Side-chain changes in an antibody Fv modelled against a Lysobacter DUF1508 protein

The target is a DUF1508 domain-containing protein from Lysobacter.

Target sequence: MQAIPDYPRQFILSTDTRNRWRWFLFDDGMKPVARAFTTYRTYDACIEGIRQAVGIAQGAAVWDAELQRWDEQALARE

Starting Fv, with heavy (H:) and light (L:) chains each numbered sequentially: VH: QVQLTESGPGLVAPSQSLSITCTVSGFSGTYNVDHWVRQPPGKGLEWLVVISTSGRKLYNSALKSRLSISKDNSKSQVFLKMNSLQTDDTAMYYCARGFAMEYWGQGTTLTVSS VL: DIELTQSPATLSVTPGDSVSLSCRASQSVDMFLHWYQQKSHESPRLLIKYANSRVSGIPSRFSGSGSGTDFTLSINSVETEDFGMYFCQQMQSSQKTFGGGTKLEIK

Predicted structure:
């Protein structure tokens, strides 16, 4: 028996009135948490935009501009 | 084509429970969400609850203590139960499918009257 | 909860007029605002999602604009089948809410 997929976190791709693509990211509370700053001419370009955003975010560091320091443990804290 | 059909009891006495069913047909996707929304006569829309294909749930917090939602994926059915009904629960009850509620049923009327 | 205030409550127009319906949120909903039409004795019908994405099959005379707290549904050259109620709805919050609606009626 095939299990029903559970995708609690998802990207939703949609077009604007000029048929340009953008993405929205939803969390497991079905609430939006991020979106594309730009639009893309094609679906495949939008997918590549998602891929790049994920890759950049995975390697990004956290800078506390008020204390002027890196927070090395920000994304690891529970 | 996607169709949603609600069925329910029509008339219920105060303090009793509502049980209504949404049957969904014509949808071939593997994941979606289903909402319940109500509309009192002559008034606006009030979101009640959403359930995902996997059974994840979000409730209108003001009504959460009286609501439960479940589904039977093999029959493409979604079930709403609401306890402790009062006359101000009288409304049209809709099911809707999609994150932006892209598809709506015709609605089923609930009258709560002594 | 995020309150959505729609104005005006009623808008009386002649077919052929162009109109704008307002939805104002009590706090930012970014672009996560949808517009629905509800004709008399019918279910709601989604027109615009994510502020400005017209749903397939919706006439091009409907358009959405805005972000943050101020949103507009525009109907260019109203047709007789457009009369009815219009609701906005936000999904920024896990607590989904609708506006109180604007009634578009024949003058």
């Amino acid at each position: 028996m095939q299990a029903i997929p559970d995708y609690p976190r998802q990207f939703i791709l949609s077009t604007d009135t000029r048929n340009r693509w953008r993405w929205f990211l939803f969390d497991d509370g079905m609430k939006p948490v991020a979106r594309a700053f730009t639009t893309y001419r094609t679906y495949d370009a939008c997918i590549e935009g998602i891929r790049q955003a994920v890759g950049i975010a995975q390697g990004a560091a956290v800078w506390d501009a008020e204390l002027q320091r890196w927070d090395e443990q920000a994304l690891a804290r529970e | 084509q996607v169709q949603l059909t609600e069925s329910g009891p029509g008339l219920v006495a105060p303090s009793q429970s509502l049980s209504i069913t949404c049957t969904v047909s014509g949808f071939s996707g593997t994941y979606n969400v289903d909402h319940w929304v109500r509309q009192p006569p002559g008034k606006g829309l009030e979101w009640l609850v959403v359930i995902s294909t996997s059974g994840r749930k979000l409730y209108n917090s003001a009504l959460k203590s009286r609501l439960s939602i479940s589904k039977d994926n093999s029959k493409s059915q979604v079930f709403l139960k609401m306890n402790s009904l009062q006359t101000d629960d009288t409304a049209m009850y809709y099911c809707a499918r999609g994150f932006a509620m892209e598809y709506w049923g015709q609605g089923t009327t609930l009258t709560v009257s002594s | 909860d995020i309150e959505l205030t729609q104005s005006p409550a009623t808008l009386s127009v002649t077919p052929g007029d162009s109109v704008s319906l307002s939805c104002r949120a009590s706090q930012s909903v970014d672009m996560f605002l949808h517009w629905y039409q509800q004709k008399s004795h019918e279910s709601p019908r989604l027109l615009i999602k994510y502020a400005n994405s017209r749903v397939s099959g919706i006439p091009s005379r409907f358009s959405g604009s805005g972000s943050g707290t101020d949103f507009t549904l525009s109907i260019n050259s109203v047709e007789t089948e457009d009369f009815g109620m219009y609701f906005c709805q936000q999904m920024q919050s896990s607590q989904k809410t609708f506006g109180g609606g604007t009634k578009l009626e024949i003058k």

All structures and effects on binding described here are predicted by computation, and none has been measured at the bench.

In round 1, L:Y50D is predicted to impair binding relative to the starting design. L:Tyr50, in CDR-L2, lies against the target's Phe24 and Phe26 and hydrogen bonds through its backbone to Arg22 (residues without a prefix belong to the target). The variant cannot be placed reliably on the target. A short, charged aspartate is probably a poor substitute for a ring beside two phenylalanines. The starting design remains the running best.

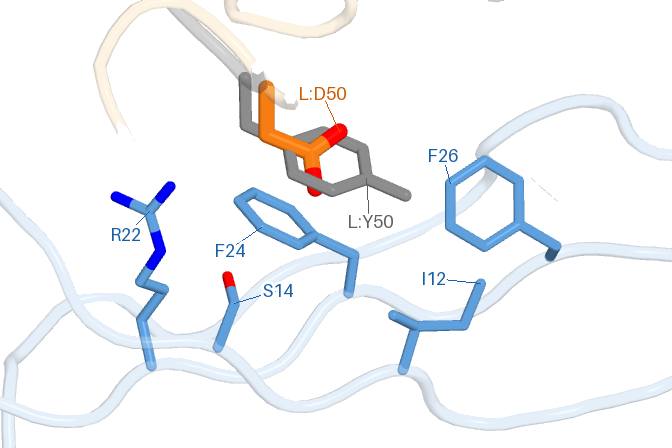
L:Y50D is shown near target Arg22, Phe24 and Phe26, with the old side chain in gray, the new one in orange and target residues in blue. Throughout, dashed lines are the polar contacts of just the one model drawn; the discussion ignores those that don't recur across predictions.

Round 2 tests L:S53E, which is predicted to improve binding greatly. The serine, also in CDR-L2, hydrogen bonds to Ser14 and the backbone of Thr15. Glutamate keeps both bonds and also packs against these residues, suggesting that its length lets it cover more of the target strand while still accepting hydrogen bonds. Elsewhere, H:Thr53 gains a bond to the Pro5 backbone and H:Tyr31 loses contact with Tyr7. This variant becomes the running best.

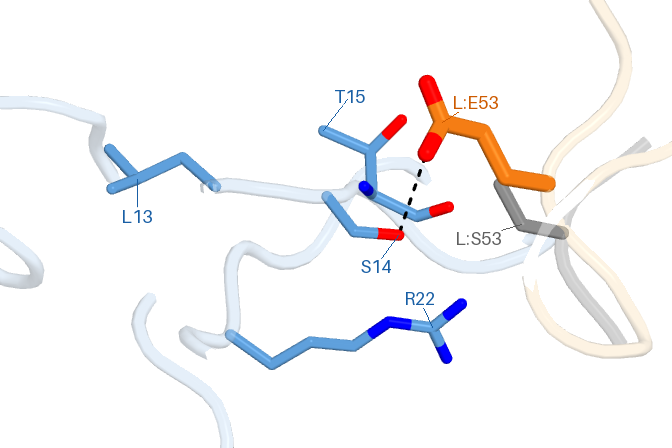
L:S53E is shown with target Ser14, Thr15 and Arg22.

L:M91S, in round 3, is computed to be unfavorable. The CDR-L3 methionine rests on Phe26, whereas serine only grazes Met30 and Pro32. H:Tyr31 picks up contact with Gln10, but the bond from H:Thr53 to Pro5 disappears. Serine is probably too short and polar to cover the Phe26 ring, and methionine is retained.

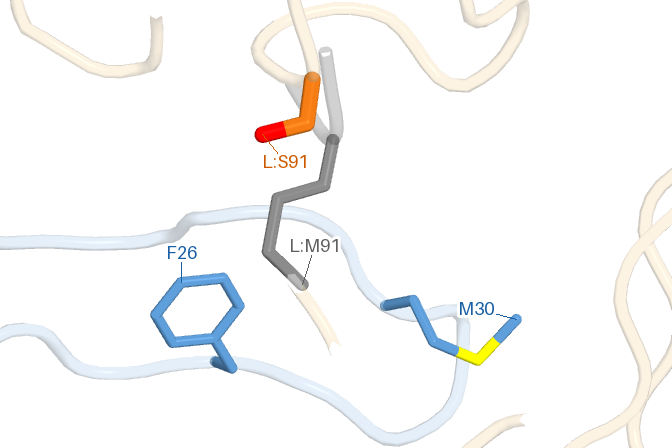
L:M91S is shown with target Phe26 and Met30.

Round 4 combines H:T53G + H:F99Y + L:F32D + L:M91L and is predicted to impair binding severely. In the running best, H:Thr53 touches Ile4 and Pro5, and H:Phe99 in CDR-H3 sits among Gln10, Ile12, Phe26 and Met30. L:Phe32 in CDR-L1 meets Phe24, Phe26 and Pro32, while L:Met91 also covers Phe26. No dependable complex emerges. Disturbing several neighbors of Phe26 at once, one by introducing a charge, may be the cause, but no single change can be blamed. The set is discarded.

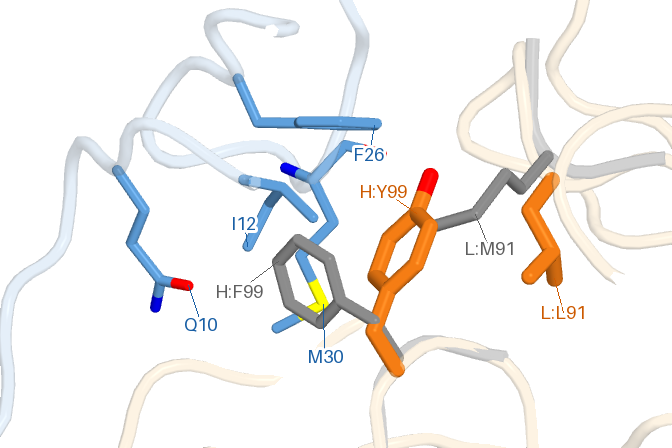
H:F99Y and L:M91L are shown with target Gln10, Ile12, Phe26 and Met30, with the variant overlaid on the earlier design's pose.

In round 5, H:V50L is computed to be unfavorable. Both valine and leucine contact Met30 from CDR-H2. Further along that loop, H:Arg56 gains a salt bridge to Asp28, but H:Thr53 lets go of Ile4 and Pro5, and H:Ser54 loses a hydrogen bond to Asp6. The larger side chain may shift the loop away from the target's N-terminal segment. Valine stays.

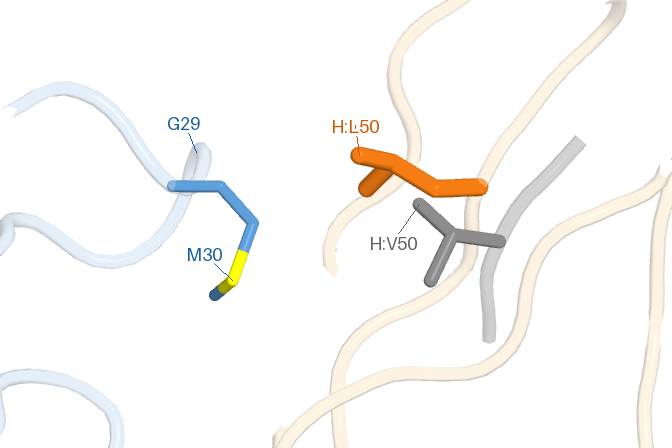
H:V50L is shown with target Gly29 and Met30.

Round 6 introduces H:L58K + H:F99H + L:M31V + L:N52D, which together are predicted to improve binding. H:Lys58 lies along Gly29 and Met30, where leucine had only brushed Gly29. H:His99 keeps ring contacts with Ile12 and Phe26 and hydrogen bonds to Gln10, as a phenylalanine side chain cannot, though it gives up Met30. L:Val31 touches Arg35 just as methionine did. L:Asp52 replaces a hydrogen bond to Arg22 with salt bridges to Arg20 and Arg22.

Around these changes, L:Phe32 trades Phe26 for Arg35, L:Lys49 and L:Tyr50 engage Ser14, and L:Glu53 loses its bond to the Thr15 backbone. Better charge and hydrogen-bond pairing plausibly explains the gain, although the individual contributions cannot be separated. All four changes enter the running best.

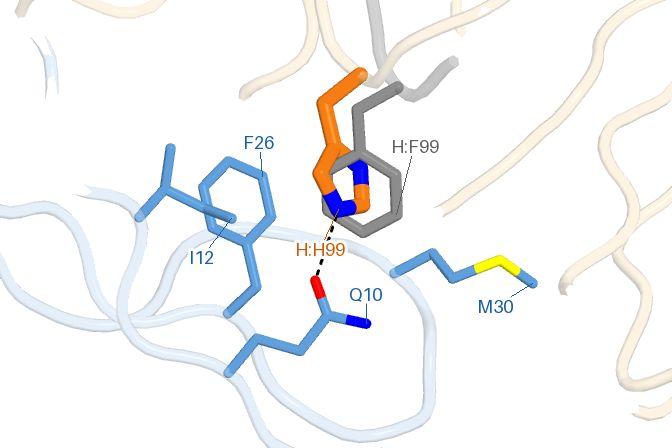
H:F99H is shown with target Gln10, Ile12, Phe26 and Met30.

H:V33P, the change in round 7, is predicted to impair binding. Proline preserves this CDR-H1 position's contact with Met30, and H:Ser52 gains one too. However, H:Arg56 leaves Asp6 and Pro8 to pair with Asp28, and H:Ser54 no longer packs against Asp6. Proline's constrained backbone may unsettle the neighboring CDR-H2, which again loosens its hold on Asp6. The change is not kept.

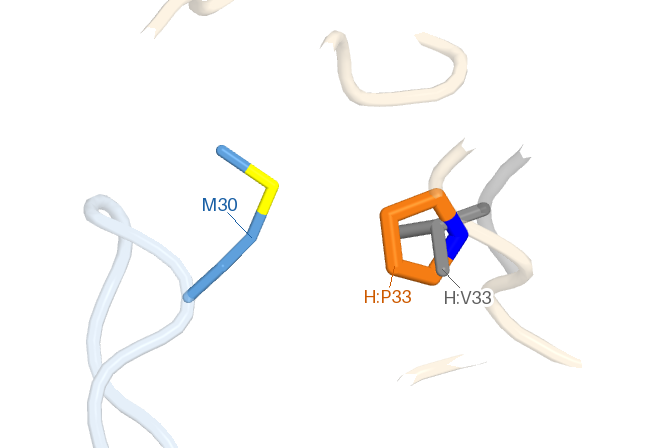
H:V33P is shown with target Met30.

In round 8, H:T53S + H:K58L + L:K49T + L:Y50K is computed to be strongly unfavorable. The original residues are widely spread: H:Thr53 at Ile4 and Pro5, H:Lys58 at Gly29 and Met30, the framework residue L:Lys49 bonded to Ser14 and Thr15, and L:Tyr50 at Ser14, Arg22 and Phe24. The variant has no trustworthy binding mode. Exchanging the tyrosine ring for a positive charge near Arg22 is one possible cause, but it is not tested alone. The running best is unchanged.

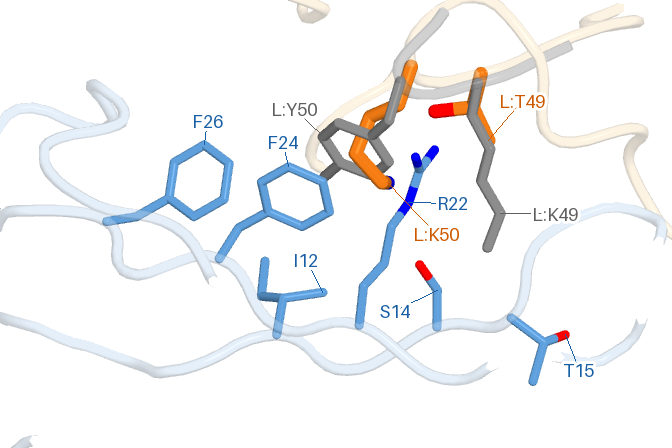
L:Y50K and L:K49T are shown with target Ser14, Thr15, Arg22 and Phe24.

Round 9 makes the change L:S94N, which is computed to be essentially neutral. Serine and asparagine alike only skim Gly29 and Lys31. This CDR-L3 position appears peripheral enough that one small polar residue serves as well as the other, and serine is left in place.

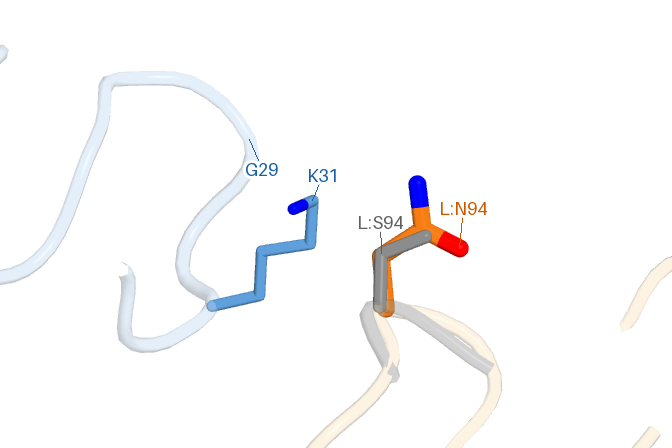
L:S94N is shown with target Gly29 and Lys31.

L:V31W + L:E53N + L:R54Q + L:M91L, in round 10, is predicted to impair binding greatly. In the running best, L:Glu53 stretches along Ser14, Thr15 and Asp16, hydrogen bonding to Ser14 and forming a salt bridge with Arg22. L:Arg54 bonds to Thr17, in part backbone to backbone, while L:Val31 and L:Met91 touch Arg35 and Phe26, respectively. The modelled placement of the variant is uncertain. Asparagine lacks glutamate's reach and charge, and tryptophan could crowd Arg35, but neither explanation is isolated. None of these changes is adopted.

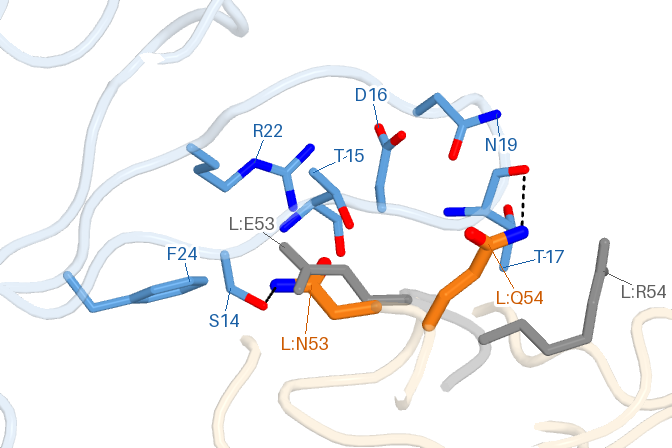
L:E53N and L:R54Q are shown with target Ser14, Thr15, Asp16, Thr17 and Arg22.

For round 11, H:T30P + L:Y50R + L:E53L + L:S56D is computed to be highly unfavorable. H:Thr30 has only glancing contact with Ile4 and Pro5, as does L:Ser56 with Thr17, whereas L:Tyr50 and L:Glu53 are closely engaged around Ser14 and Arg22. No convincing complex is obtained. The latter pair are the likelier culprits, since those changes remove a ring and an acid while adding positive charge beside a target arginine, though the others may contribute. The running best stands.

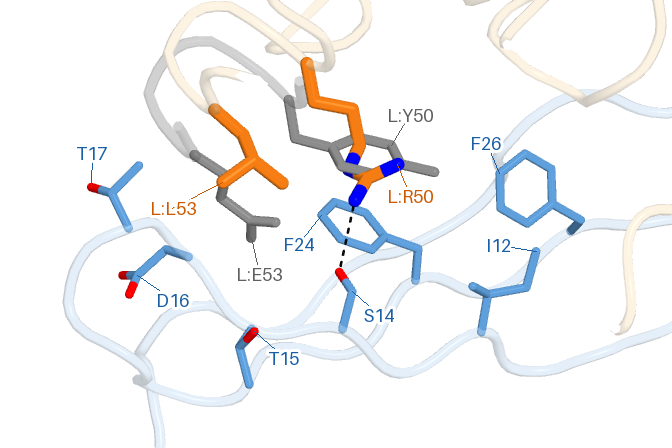
L:E53L and L:Y50R are shown with target Ser14, Thr15, Asp16 and Phe24.

In round 12, H:S54N is predicted to impair binding. The CDR-H2 serine sits snugly against Asp6, hydrogen bonding through both side chain and backbone. Asparagine still bonds to Asp6 but loses the backbone bond and the close packing. New contacts of H:Arg56 with Asp28 and H:His99 with Met30 do not compensate. A small hydroxyl side chain seems to let the loop approach Asp6 more closely, and serine is kept.

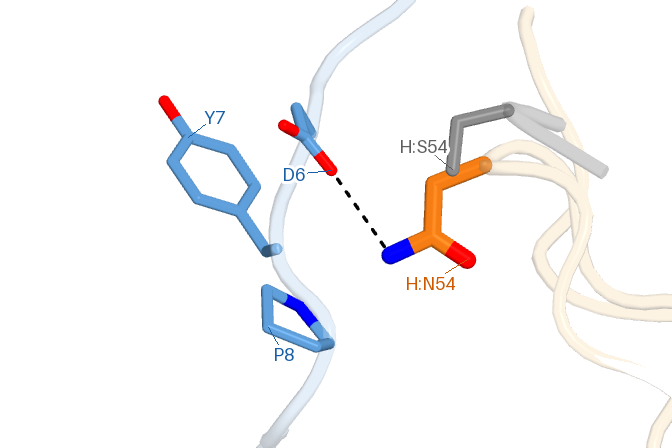
H:S54N is shown with target Asp6, Tyr7 and Pro8.

L:F32W, in round 13, is computed to be strongly unfavorable. Tryptophan touches the same residues as phenylalanine, namely Phe24, Pro32 and Arg35, so its own contacts do not explain the result. In CDR-L2, however, L:Lys49 and L:Tyr50 both lose Ser14, and L:Tyr50 loses its backbone bond to Arg22 while gaining Phe26. H:Tyr31 and H:Arg56 add contacts with Gln10 and Asp28. The larger ring may push CDR-L2 out of position. Phenylalanine remains.

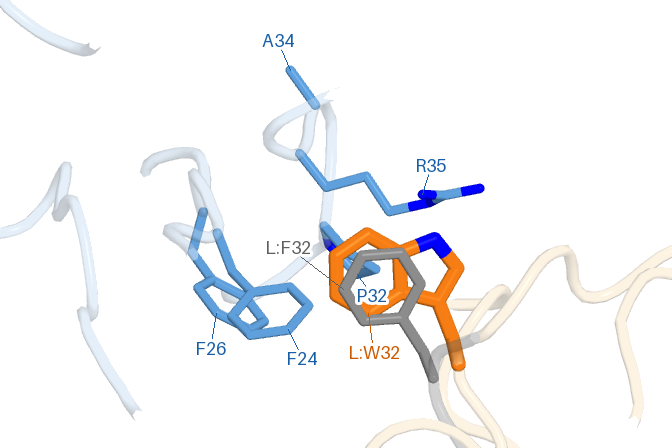
L:F32W is shown with target Phe24, Phe26, Pro32 and Arg35.

Round 14 applies H:S54D + L:Q92R + L:S93V + L:S94R and is predicted to impair binding severely. H:Ser54 is a close partner of Asp6, while the three CDR-L3 residues make only slight contact around Gly29, Lys31 and Pro32. The variant's position on the target is unresolved. Aspartate beside Asp6 and arginines near Lys31 would each bring like charges together, so repulsion at either site is plausible. The set is dropped.

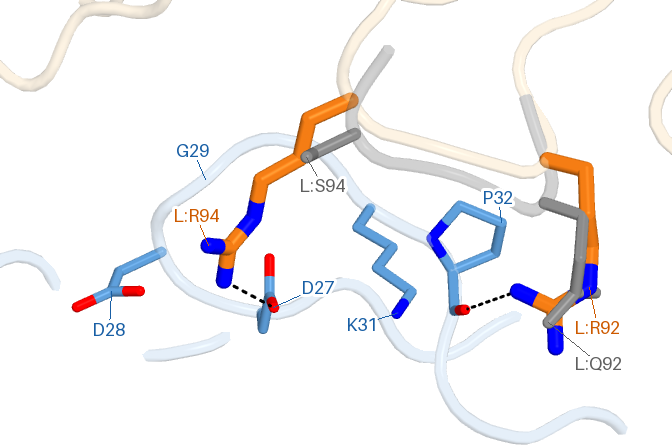
L:S94R and L:Q92R are shown with target Gly29, Lys31 and Pro32.

In round 15, L:Y50V is computed to be very unfavorable. Valine keeps the contact with Phe24 but neither reaches Ser14 nor preserves the backbone bond to Arg22. L:Lys49 loses its bond to Ser14, L:Glu53 its packing there, and L:Asp52 its salt bridge to Arg20, while H:Tyr31 gains contact with Gln10. Hydrophobicity alone appears insufficient. Given the results with aspartate, lysine and arginine, the broad ring probably helps seat the whole loop, and tyrosine is retained.

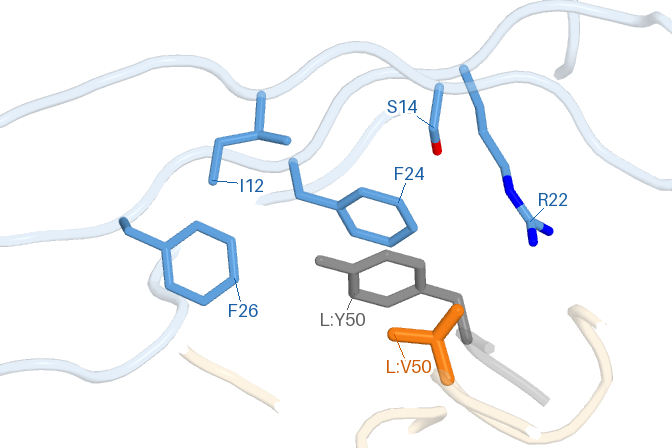
L:Y50V is shown with target Ser14, Arg22, Phe24 and Phe26.

L:D30Y, in round 16, is predicted to impair binding greatly. The CDR-L1 aspartate lies against Arg35 and forms a salt bridge with it. With tyrosine, no reliable arrangement of the complex is found. Loss of the charge pair is the simplest explanation, although the added bulk could also matter. Aspartate stays.

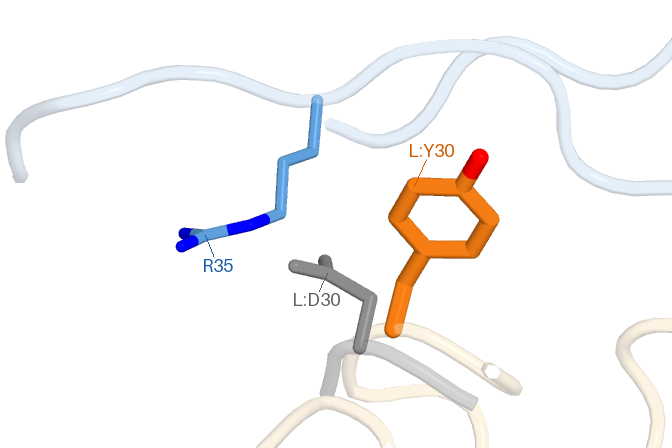
L:D30Y is shown with target Arg35.

The best design overall is that of round 6, carrying H:L58K + H:F99H + L:M31V + L:N52D + L:S53E. It is predicted to bind far better than the starting design, and its modelled interface is of moderate confidence.

Final Fv sequence: VH: QVQLTESGPGLVAPSQSLSITCTVSGFSGTYNVDHWVRQPPGKGLEWLVVISTSGRKKYNSALKSRLSISKDNSKSQVFLKMNSLQTDDTAMYYCARGHAMEYWGQGTTLTVSS VL: DIELTQSPATLSVTPGDSVSLSCRASQSVDVFLHWYQQKSHESPRLLIKYADERVSGIPSRFSGSGSGTDFTLSINSVETEDFGMYFCQQMQSSQKTFGGGTKLEIK

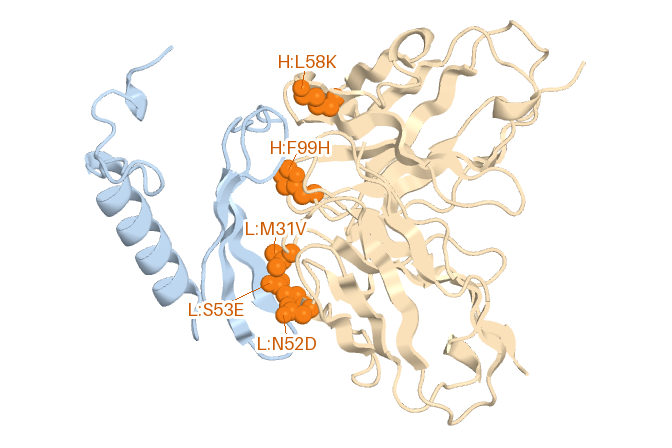
The final complex is shown with the target in pale blue, the binder in pale orange and side chains that differ from the start as orange spheres.

The predictions favor a binder that covers the target's exposed hydrophobic residues with well-fitted side chains. L:Tyr50 and L:Phe32 supply rings against Phe24, L:Met91 reaches Phe26, and compact valines at H:33 and H:50 meet Met30. At H:99, a ring lies on Ile12 and Phe26, and histidine can also bond to Gln10.

Around this center, the predictions favor acids facing the target's arginines: L:Asp30 at Arg35, L:Asp52 at Arg20 and Arg22, and L:Glu53 along Ser14 to Asp16 and beside Arg22. Glutamate at L:53 gives the clearest single computed gain, whereas L:Asp52, H:His99, H:Lys58 and L:Val31 are supported only as a group. On the heavy chain, small hydroxyl residues at H:53 and H:54, assisted by H:Arg56, hold the segment from Ile4 to Pro8.

The predictions argue against removing the ring at L:50 or the acid at L:30, shortening L:91 to serine, enlarging L:32, H:50 or H:54, and placing proline at H:33. Like charges near Asp6, Arg22 or Lys31 are also suspect, though they appear only in combined changes. Even a conservative change that keeps its own contacts can be computed to be unfavorable, apparently by disturbing the hydrogen bonds that CDR-L2 makes at Ser14 and Arg22 or that CDR-H2 makes at Asp6.